The target was a HEAT repeat domain-containing protein from Pseudomonas.

Target sequence: MFIKFDKFIEMFADKEYSSDYWSDVAIIRAYEMLDGFSDADWLELLAVVDSKSDFWVLRLCETLGDPDERALVVLLKVTSRHGNRAIYVALESIRSMISLGLDVSAYADEINAATERARQTTGKVSLLSTFQ

Starting minibinder: MLDRLRRVLGNSASRKASLILERFFLNHVERLSEEELVRRARGVGERVGVSDLEAVMAFARELVRERDAR

A model of the two together, with the target as the first chain:
């Protein structure tokens, strides 16, 4: 399943494909594919996520939020990546998992570190953003 | 946002439907007109099987009011 998922996300990892179609339609299919992931598929995802483009990672984070420890581990790896614009989307996905009942107590230190990294990045972006 | 959306939708939406709608709103609430946000949110709700589509549209309007008040 991972190979098919990878190719599917890649189709939307380029701004040329409409974000409207992704958010309105295609993301639903990505959620369905994730339902079919085996442990091996999650391990393949974890092994390659650092090599993927920023948009690929952004789209990935948008598909993760259903409670699953394997998905949480992937999201935490995303948050540790330097210069990653997806860090905020990844943290929103982690919040969604917690809201839906995932016990994250074993990852509290990593989540706190990720939150601090997001605060540092937001500080720079917030200096440029007046629309919030 | 997910907690608010789930409270508004209740049993009308599955967990995944609520997640997909949340992603739609996070991506679009700041850039779409009210009419477009409401219309497209309803469309997403239909595709993911939400039974109370009026609640989806009302939530979209509420988000727009909050956006415009900022």
């Amino acid at each position: 399943m991972f190979i098919k998922f990878d190719k599917f996300i890649e189709m939307f990892a380029d701004k040329e494909y409409s974000s409207d179609y992704w958010s309105d339609v295609a993301i639903i299919r990505a959620y369905e594919m994730l339902d079919g992931f085996s442990d091996a598929d999650w391990l393949e995802l974890l092994a390659v996520v650092d090599s993927k483009s920023d948009f690929w990672v952004l789209r990935l984070c948008e598909t993760l939020g259903d409670p699953d420890e394997r998905a949480l581990v992937v999201l935490l790896k995303v948050t540790s990546r330097h210069g990653n614009r997806a860090i905020y989307v990844a943290l929103e996905s982690i919040r969604s998992m917690i809201s839906l009942g995932l016990d994250v107590s074993a990852y509290a230190d990593e989540i706190n570190a990720a939150t601090e990294r997001a605060r540092q990045t937001t500080g720079k972006v917030s200096l440029l953003s007046t629309f919030q | 946002m997910l907690d608010r959306l789930r409270r508004v939708l209740g049993n009308s939406a599955s967990r995944k439907a609520s997640l997909i709608l949340e992603r739609f709103f996070l991506n679009h609430v700041e850039r779409l007109s009210e009419e477009e946000l409401v219309r497209r949110a309803r469309g997403v709700g239909e595709r993911v099987g939400v039974s109370d589509l009026e609640a989806v549209m009302a939530f979209a309007r509420e988000l727009v009011r909050e956006r415009d008040a900022r």

All structures and substitution effects described here were inferred from computational predictions, not measured.

## Step 1: Arg6Tyr and Arg15Ile

With Arg6Tyr and Arg15Ile, the binder was predicted to bind less tightly than the starting design, which remained the current lead. Both new side chains still lay against target Leu100, but position 15 lost its contact with target Pro67 and its salt bridge to target Asp66. Binder Lys16 took over that bridge, apparently without making up for the substitutions.

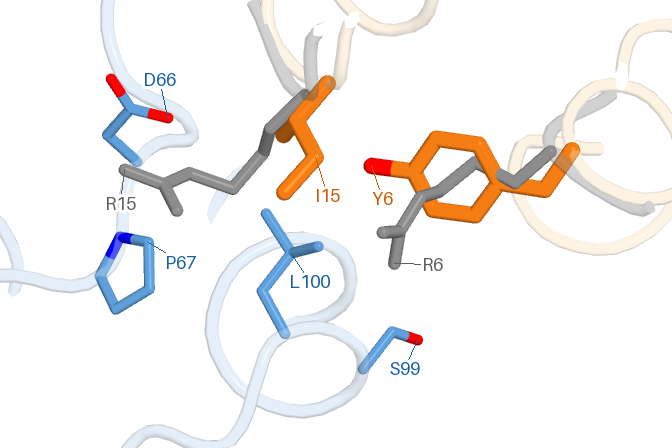
Arg15Ile and Arg6Tyr near target Asp66, Pro67 and Leu100, with old side chains gray, new ones orange and target residues blue. The close-ups each come from a single predicted structure, whose polar contacts are dashed; the text follows the consensus of the predictions, so the two can differ.

## Step 2: Leu19Gln and His28Ser

Given Leu19Gln and His28Ser, predicted binding dropped. Leu19 had nestled among target Tyr31, Gly65, Asp66 and Leu100, while His28 had hydrogen-bonded to target Ser23. The variant could not be placed reliably. Polar glutamine may have suited leucine's partly hydrophobic niche poorly, though neither substitution was tested alone.

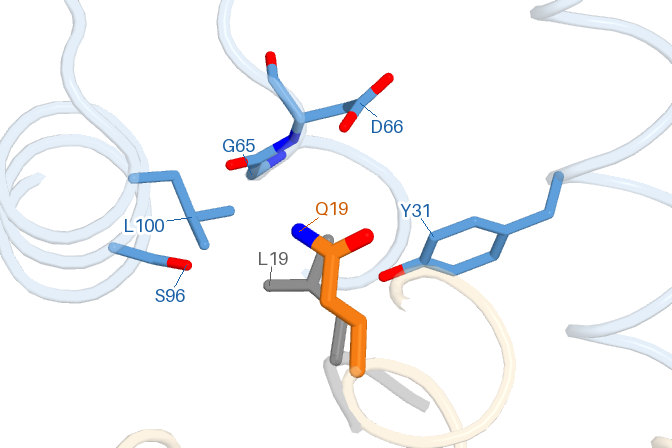
Leu19Gln among target Tyr31, Gly65, Asp66 and Leu100.

## Step 3: Leu2Tyr

With Leu2Tyr, the binder was expected to bind far less avidly. Leu2, in the first helix, had rested against target Ser96 and Leu100, whereas the tyrosine variant had no dependable bound arrangement. The larger, hydroxyl-bearing ring probably fitted this patch poorly.

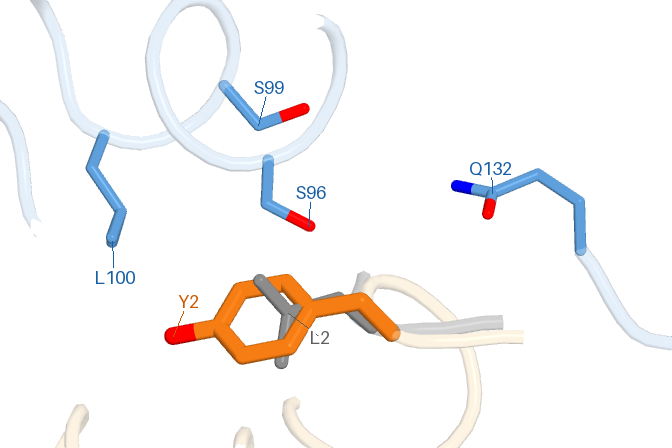
Leu2Tyr beside target Ser96, Ser99 and Leu100.

## Step 4: Lys16Arg

For the Lys16Arg variant, the modelled interface bound about as before, and the current lead stood. In the second helix, arginine preserved lysine's contact with target Tyr31 and salt bridge to target Asp35, and its broad charged tip also reached target Asp66. An additional salt bridge thus did not guarantee a gain.

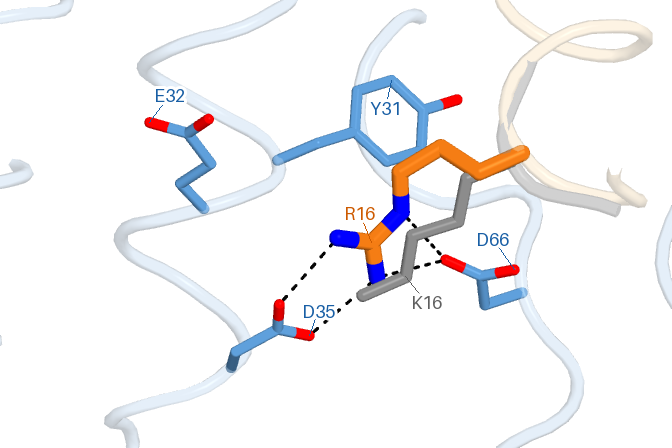
Lys16Arg with target Tyr31, Asp35 and Asp66.

## Step 5: His28Asn

Against the current lead, His28Asn gave stronger predicted binding and was carried forward. Asparagine, late in the second helix, kept the hydrogen bond to target Ser23 while giving up histidine's packing against it. A smaller polar side chain may have made that bond with less crowding.

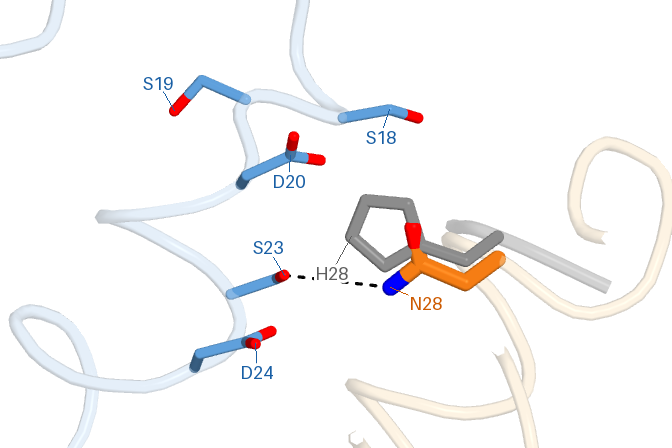
His28Asn near target Asp20, Ser23 and Asp24.

## Step 6: Asp3Glu and Glu22Ala

With Asp3Glu and Glu22Ala, the binder was predicted to bind about as tightly, and neither was kept. Glu3 touched target Ser99 without aspartate's hydrogen bond, and Ala22 lost glutamate's bond to target Ser96. Either these bonds contributed little or opposing effects cancelled.

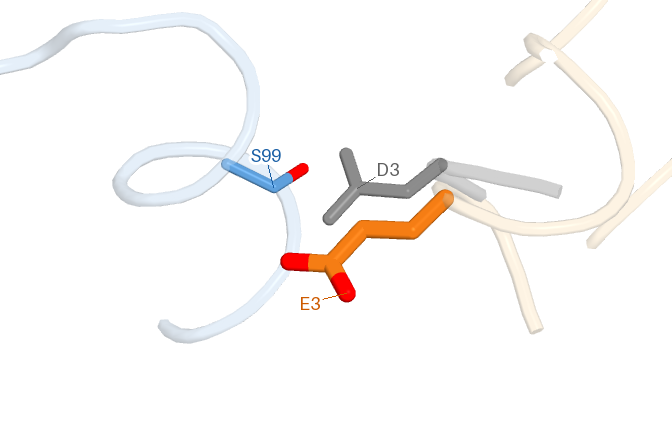
Asp3Glu beside target Ser99.

## Step 7: Arg15Glu and Lys16Arg

Given Arg15Glu and Lys16Arg, computed binding rose sharply, and both joined His28Asn in the current lead. Position 15 stayed against target Leu100 but released target Asp66, while Arg16 bridged target Asp35 and Asp66. Binder Met1 gained contact with target Leu128, binder Arg6 hydrogen-bonded to the backbone of target Ser99, and binder Arg23 replaced Glu22 as the partner of target Ser96.

Lys16Arg alone had been neutral in the starting design, which pointed to Glu15 or the combination. Replacing one of two adjacent positive charges may have helped Arg16 settle between the aspartates.

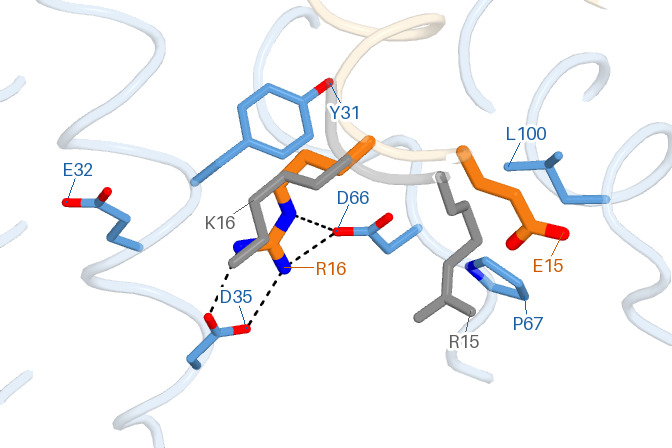
Lys16Arg and Arg15Glu with target Tyr31, Asp35, Asp66 and Leu100.

## Step 8: Glu15Leu and Glu30Lys

With Glu15Leu and Glu30Lys, the binder was expected to bind far less avidly. Leu15 still met target Leu100, and loop position 30, previously without a stable partner, reached target Leu128. These contacts did not explain the decline, although removing two acidic residues may have upset the binder's charge balance.

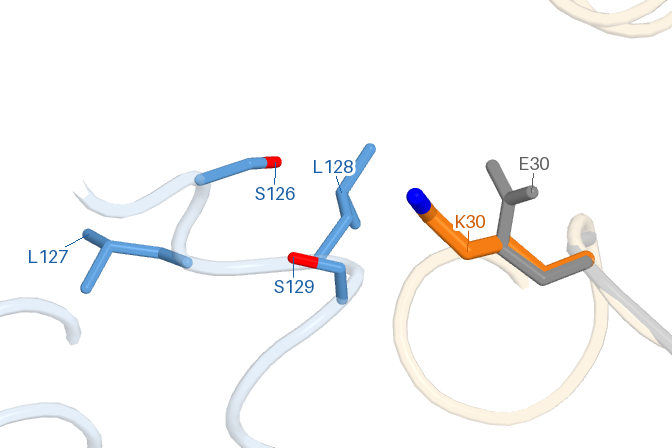
Glu30Lys near target Leu127 and Leu128.

## Step 9: Leu26Met

For the Leu26Met variant, predicted binding was essentially unchanged, so leucine stayed. Leu26, in the second helix, had touched target Glu92, and the longer methionine also reached target Val89 and Phe131. Its flexibility, or binder Met1's lost contact with target Leu128, may have offset the wider reach.

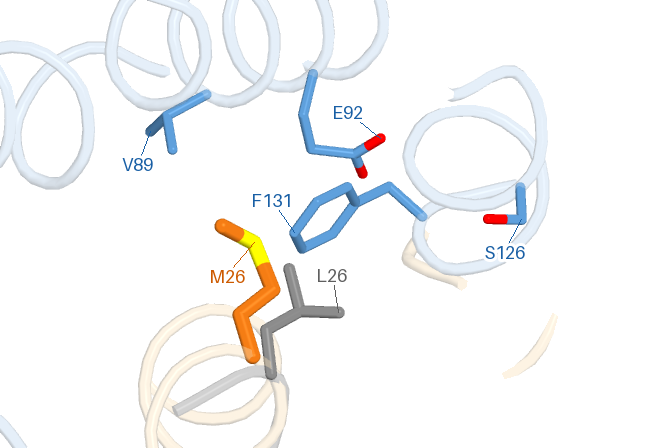
Leu26Met with target Val89, Glu92 and Phe131.

## Step 10: Glu30Lys and Arg47Ala

Compared with the current lead, Glu30Lys with Arg47Ala gave weaker modelled binding. From the third helix, Arg47 had hydrogen-bonded to the backbone of target Asp24 and lain along target Val25 and Ile28. Alanine only grazed that isoleucine, and Lys30 scarcely reached target Thr130. Losing arginine's long side chain was a plausible cause, though the charge reversal could also have contributed.

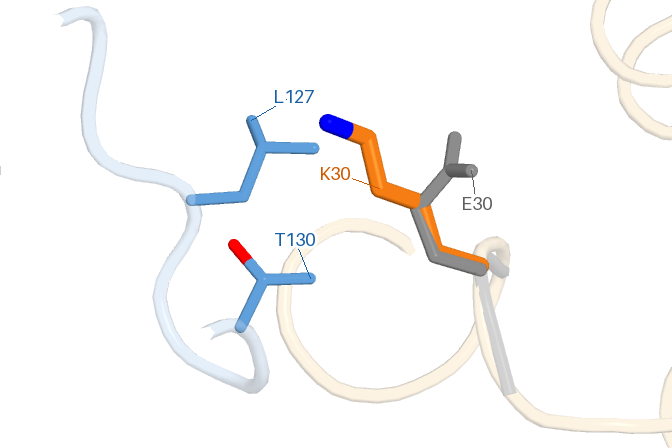
Glu30Lys near target Leu127 and Thr130.

## Step 11: Glu15Asn and Val48Ala

With Glu15Asn and Val48Ala, the binder was predicted to bind less tightly. Asn15 retained contact with target Leu100, but Ala48 hardly reached target Ile28, which valine had covered, and binder Arg47 also lost that contact. Thinner hydrophobic packing, the missing charge at position 15, or both may have been responsible.

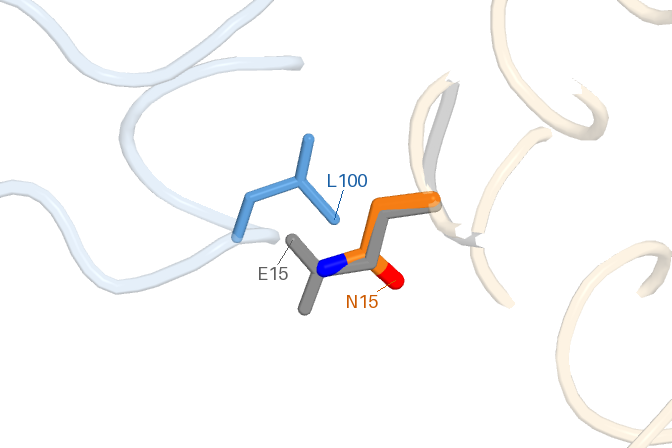
Glu15Asn beside target Leu100.

## Step 12: Arg6Glu and Arg16Met

Given Arg6Glu and Arg16Met, predicted binding dropped steeply, and no trustworthy complex emerged. Arg6 had engaged target Ser99 and Leu100, and Arg16 had paired with target Asp35 and Asp66. Glutamate could not donate arginine's hydrogen bond, nor could methionine form salt bridges, so either loss may have mattered.

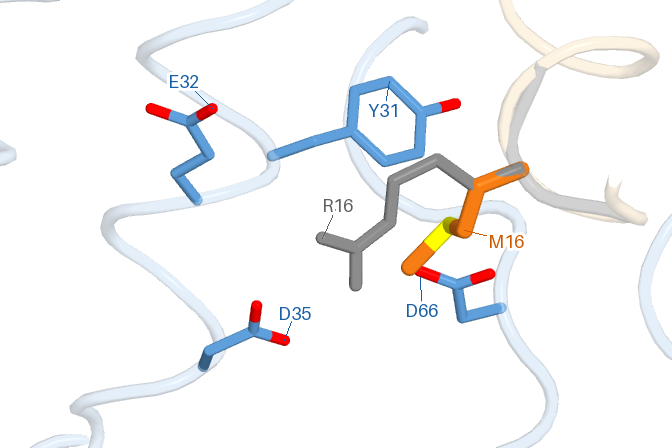
Arg16Met laid onto the earlier design's pose, near target Tyr31, Asp35 and Asp66.

## Step 13: Asn28Tyr

With Asn28Tyr, the binder was expected to bind far less avidly. Asparagine had hydrogen-bonded to target Ser23, but the variant's placement was too uncertain to assign contacts. Together with His28Asn, this suggested a site better suited to a compact polar group than to a ring.

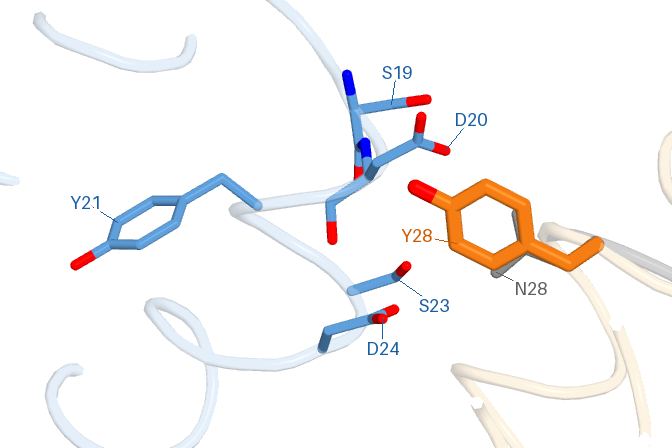
Asn28Tyr laid onto the earlier design's pose, near target Asp20, Ser23 and Asp24.

## Step 14: Leu2Ser and Glu15Thr

For the variant with Leu2Ser and Glu15Thr, the modelled interface bound worse. Thr15 maintained contact with target Leu100, whereas Ser2 traded leucine's packing for glancing contacts with target Glu92, Arg95, Ser96 and Ser99. Binder Leu19 also parted from target Tyr31. Serine was probably too small and polar, although Glu15Thr may have shared the cost.

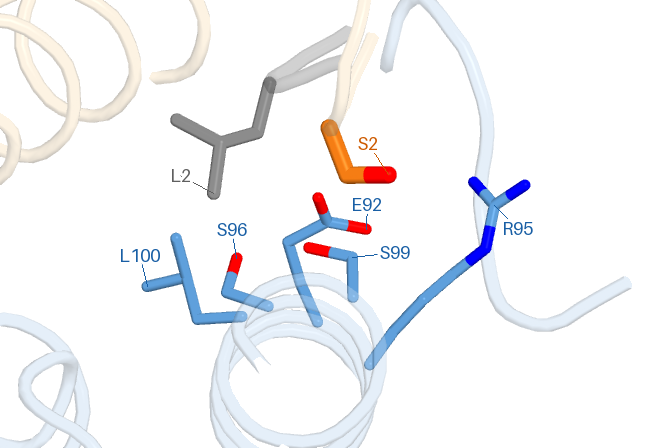
Leu2Ser near target Glu92, Arg95, Ser96 and Leu100.

## Step 15: Ser18Gln

Relative to the current lead, Ser18Gln gave weaker predicted binding. Neither side chain at this second-helix position consistently touched the target. Binder Met1 lost target Leu128, but that had also happened in the neutral Leu26Met step, leaving the result unexplained.

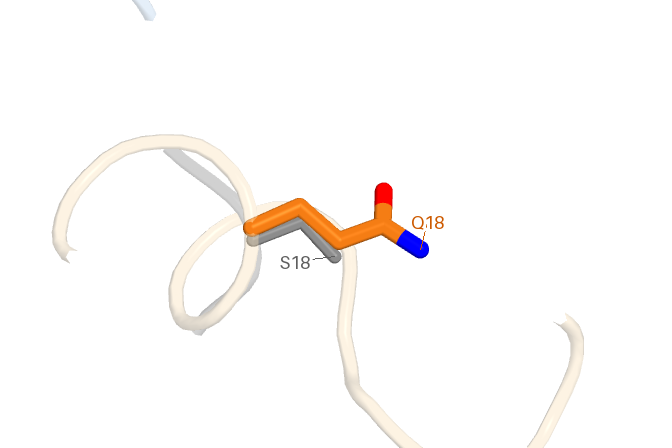
Ser18Gln, with no target residue close enough to be drawn.

## Step 16: Leu2Tyr and Glu22Tyr

With Leu2Tyr and Glu22Tyr, the binder was predicted to bind far less tightly. Tyr22 replaced a like-charge encounter with target Glu92 by a hydrogen bond. However, Tyr2 abandoned leucine's patch and merely brushed target Arg95, while binder Arg6 lost target Ser99 and Leu100. Given its earlier result alone, Leu2Tyr was the likelier cause.

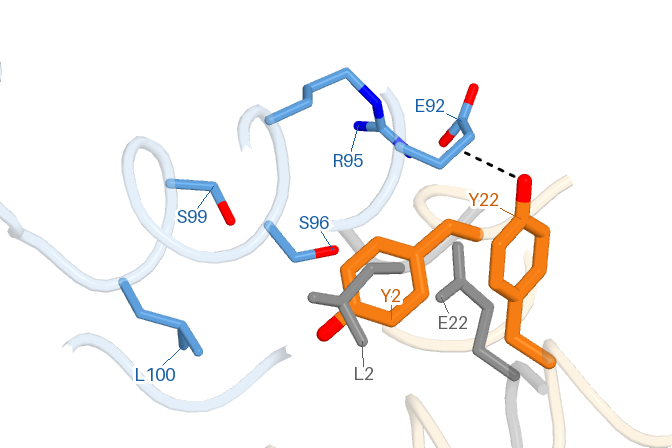
Leu2Tyr and Glu22Tyr with target Glu92, Arg95, Ser96 and Leu100.

## Step 17: Leu19Met and Glu30Arg

Given Leu19Met and Glu30Arg, computed binding fell sharply. Met19 kept target Gly65, Asp66 and Leu100 but lost target Tyr31, and Arg30 only skimmed target Thr130. Branched leucine may have filled its niche better. Yet every variant with a positive residue at position 30 had fared worse, always alongside another substitution, so the cause remained open.

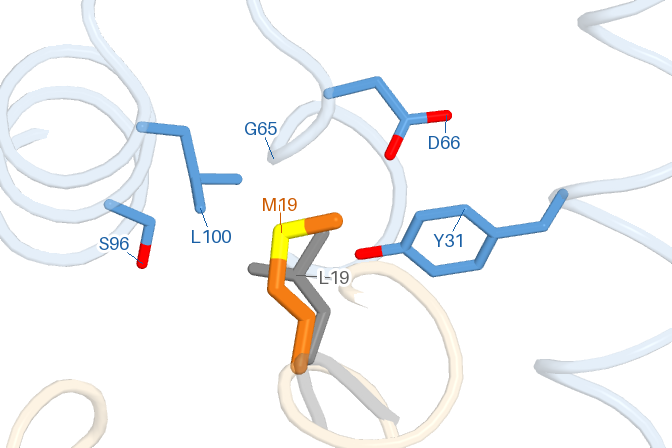
Leu19Met among target Tyr31, Gly65, Asp66 and Leu100.

## Step 18: Phe24Trp

With Phe24Trp, the binder was expected to bind far less avidly. Tryptophan preserved phenylalanine's contacts with target Ser23 and Asp24 and added a hydrogen bond to the latter. Meanwhile, binder Leu19 lost target Tyr31, and binder Arg23 lost target Ile27. The larger ring may have nudged the second helix out of position, costing more than the new bond supplied.

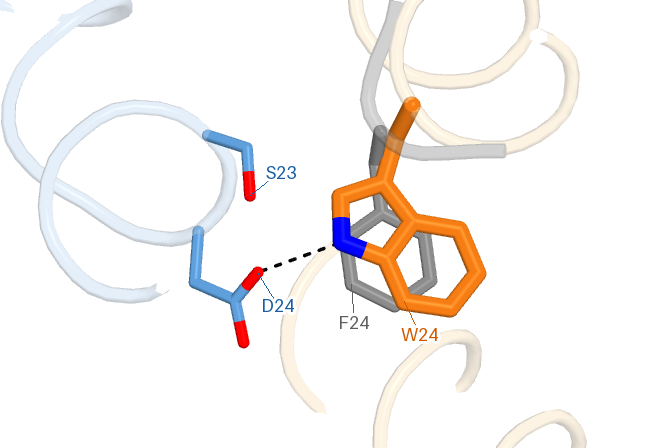
Phe24Trp beside target Ser23 and Asp24.

## The final design and what the predictions favored

The best design came from step 7 and carried Arg15Glu, Lys16Arg and His28Asn. It had a confidently modelled interface and far better predicted binding than the start.

Final sequence: MLDRLRRVLGNSASERASLILERFFLNNVERLSEEELVRRARGVGERVGVSDLEAVMAFARELVRERDAR

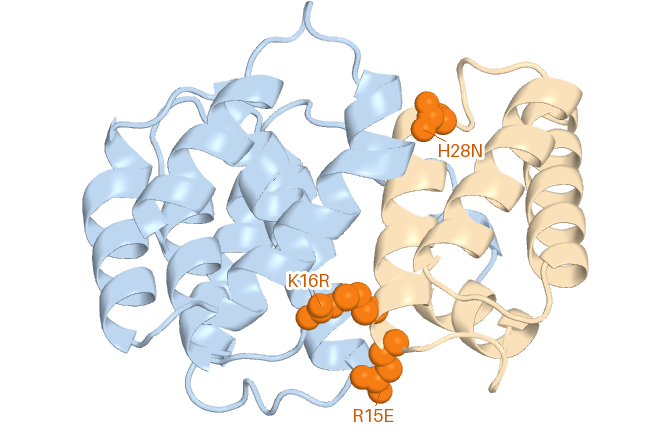
The final complex, with the target pale blue, the binder pale orange and side chains that differ from the start as orange spheres.

The predictions favored leucine at binder positions 2 and 19, against target Leu100, and phenylalanine over tryptophan at 24. They preferred compact, polar Asn28 facing target Ser23, and Glu15 paired with an Arg16 that bridged target Asp35 and Asp66. Binder Arg6 beside target Ser99, and binder Arg47 and Val48 over target Ile28, seemed worth keeping, though only paired substitutions tested them. Binder Arg23 and Asn27 engaged target Glu62, and binder Arg31 and Arg40 bridged to target Asp20, but these were never varied.

The predictions disfavored larger rings at binder positions 2, 24 and 28, glutamine at 18 and, less certainly, positive charge at 30. Overall, they favored arginines placed at the target's acidic patches and side chains sized to their sites, while an added contact alone was no assurance of improvement.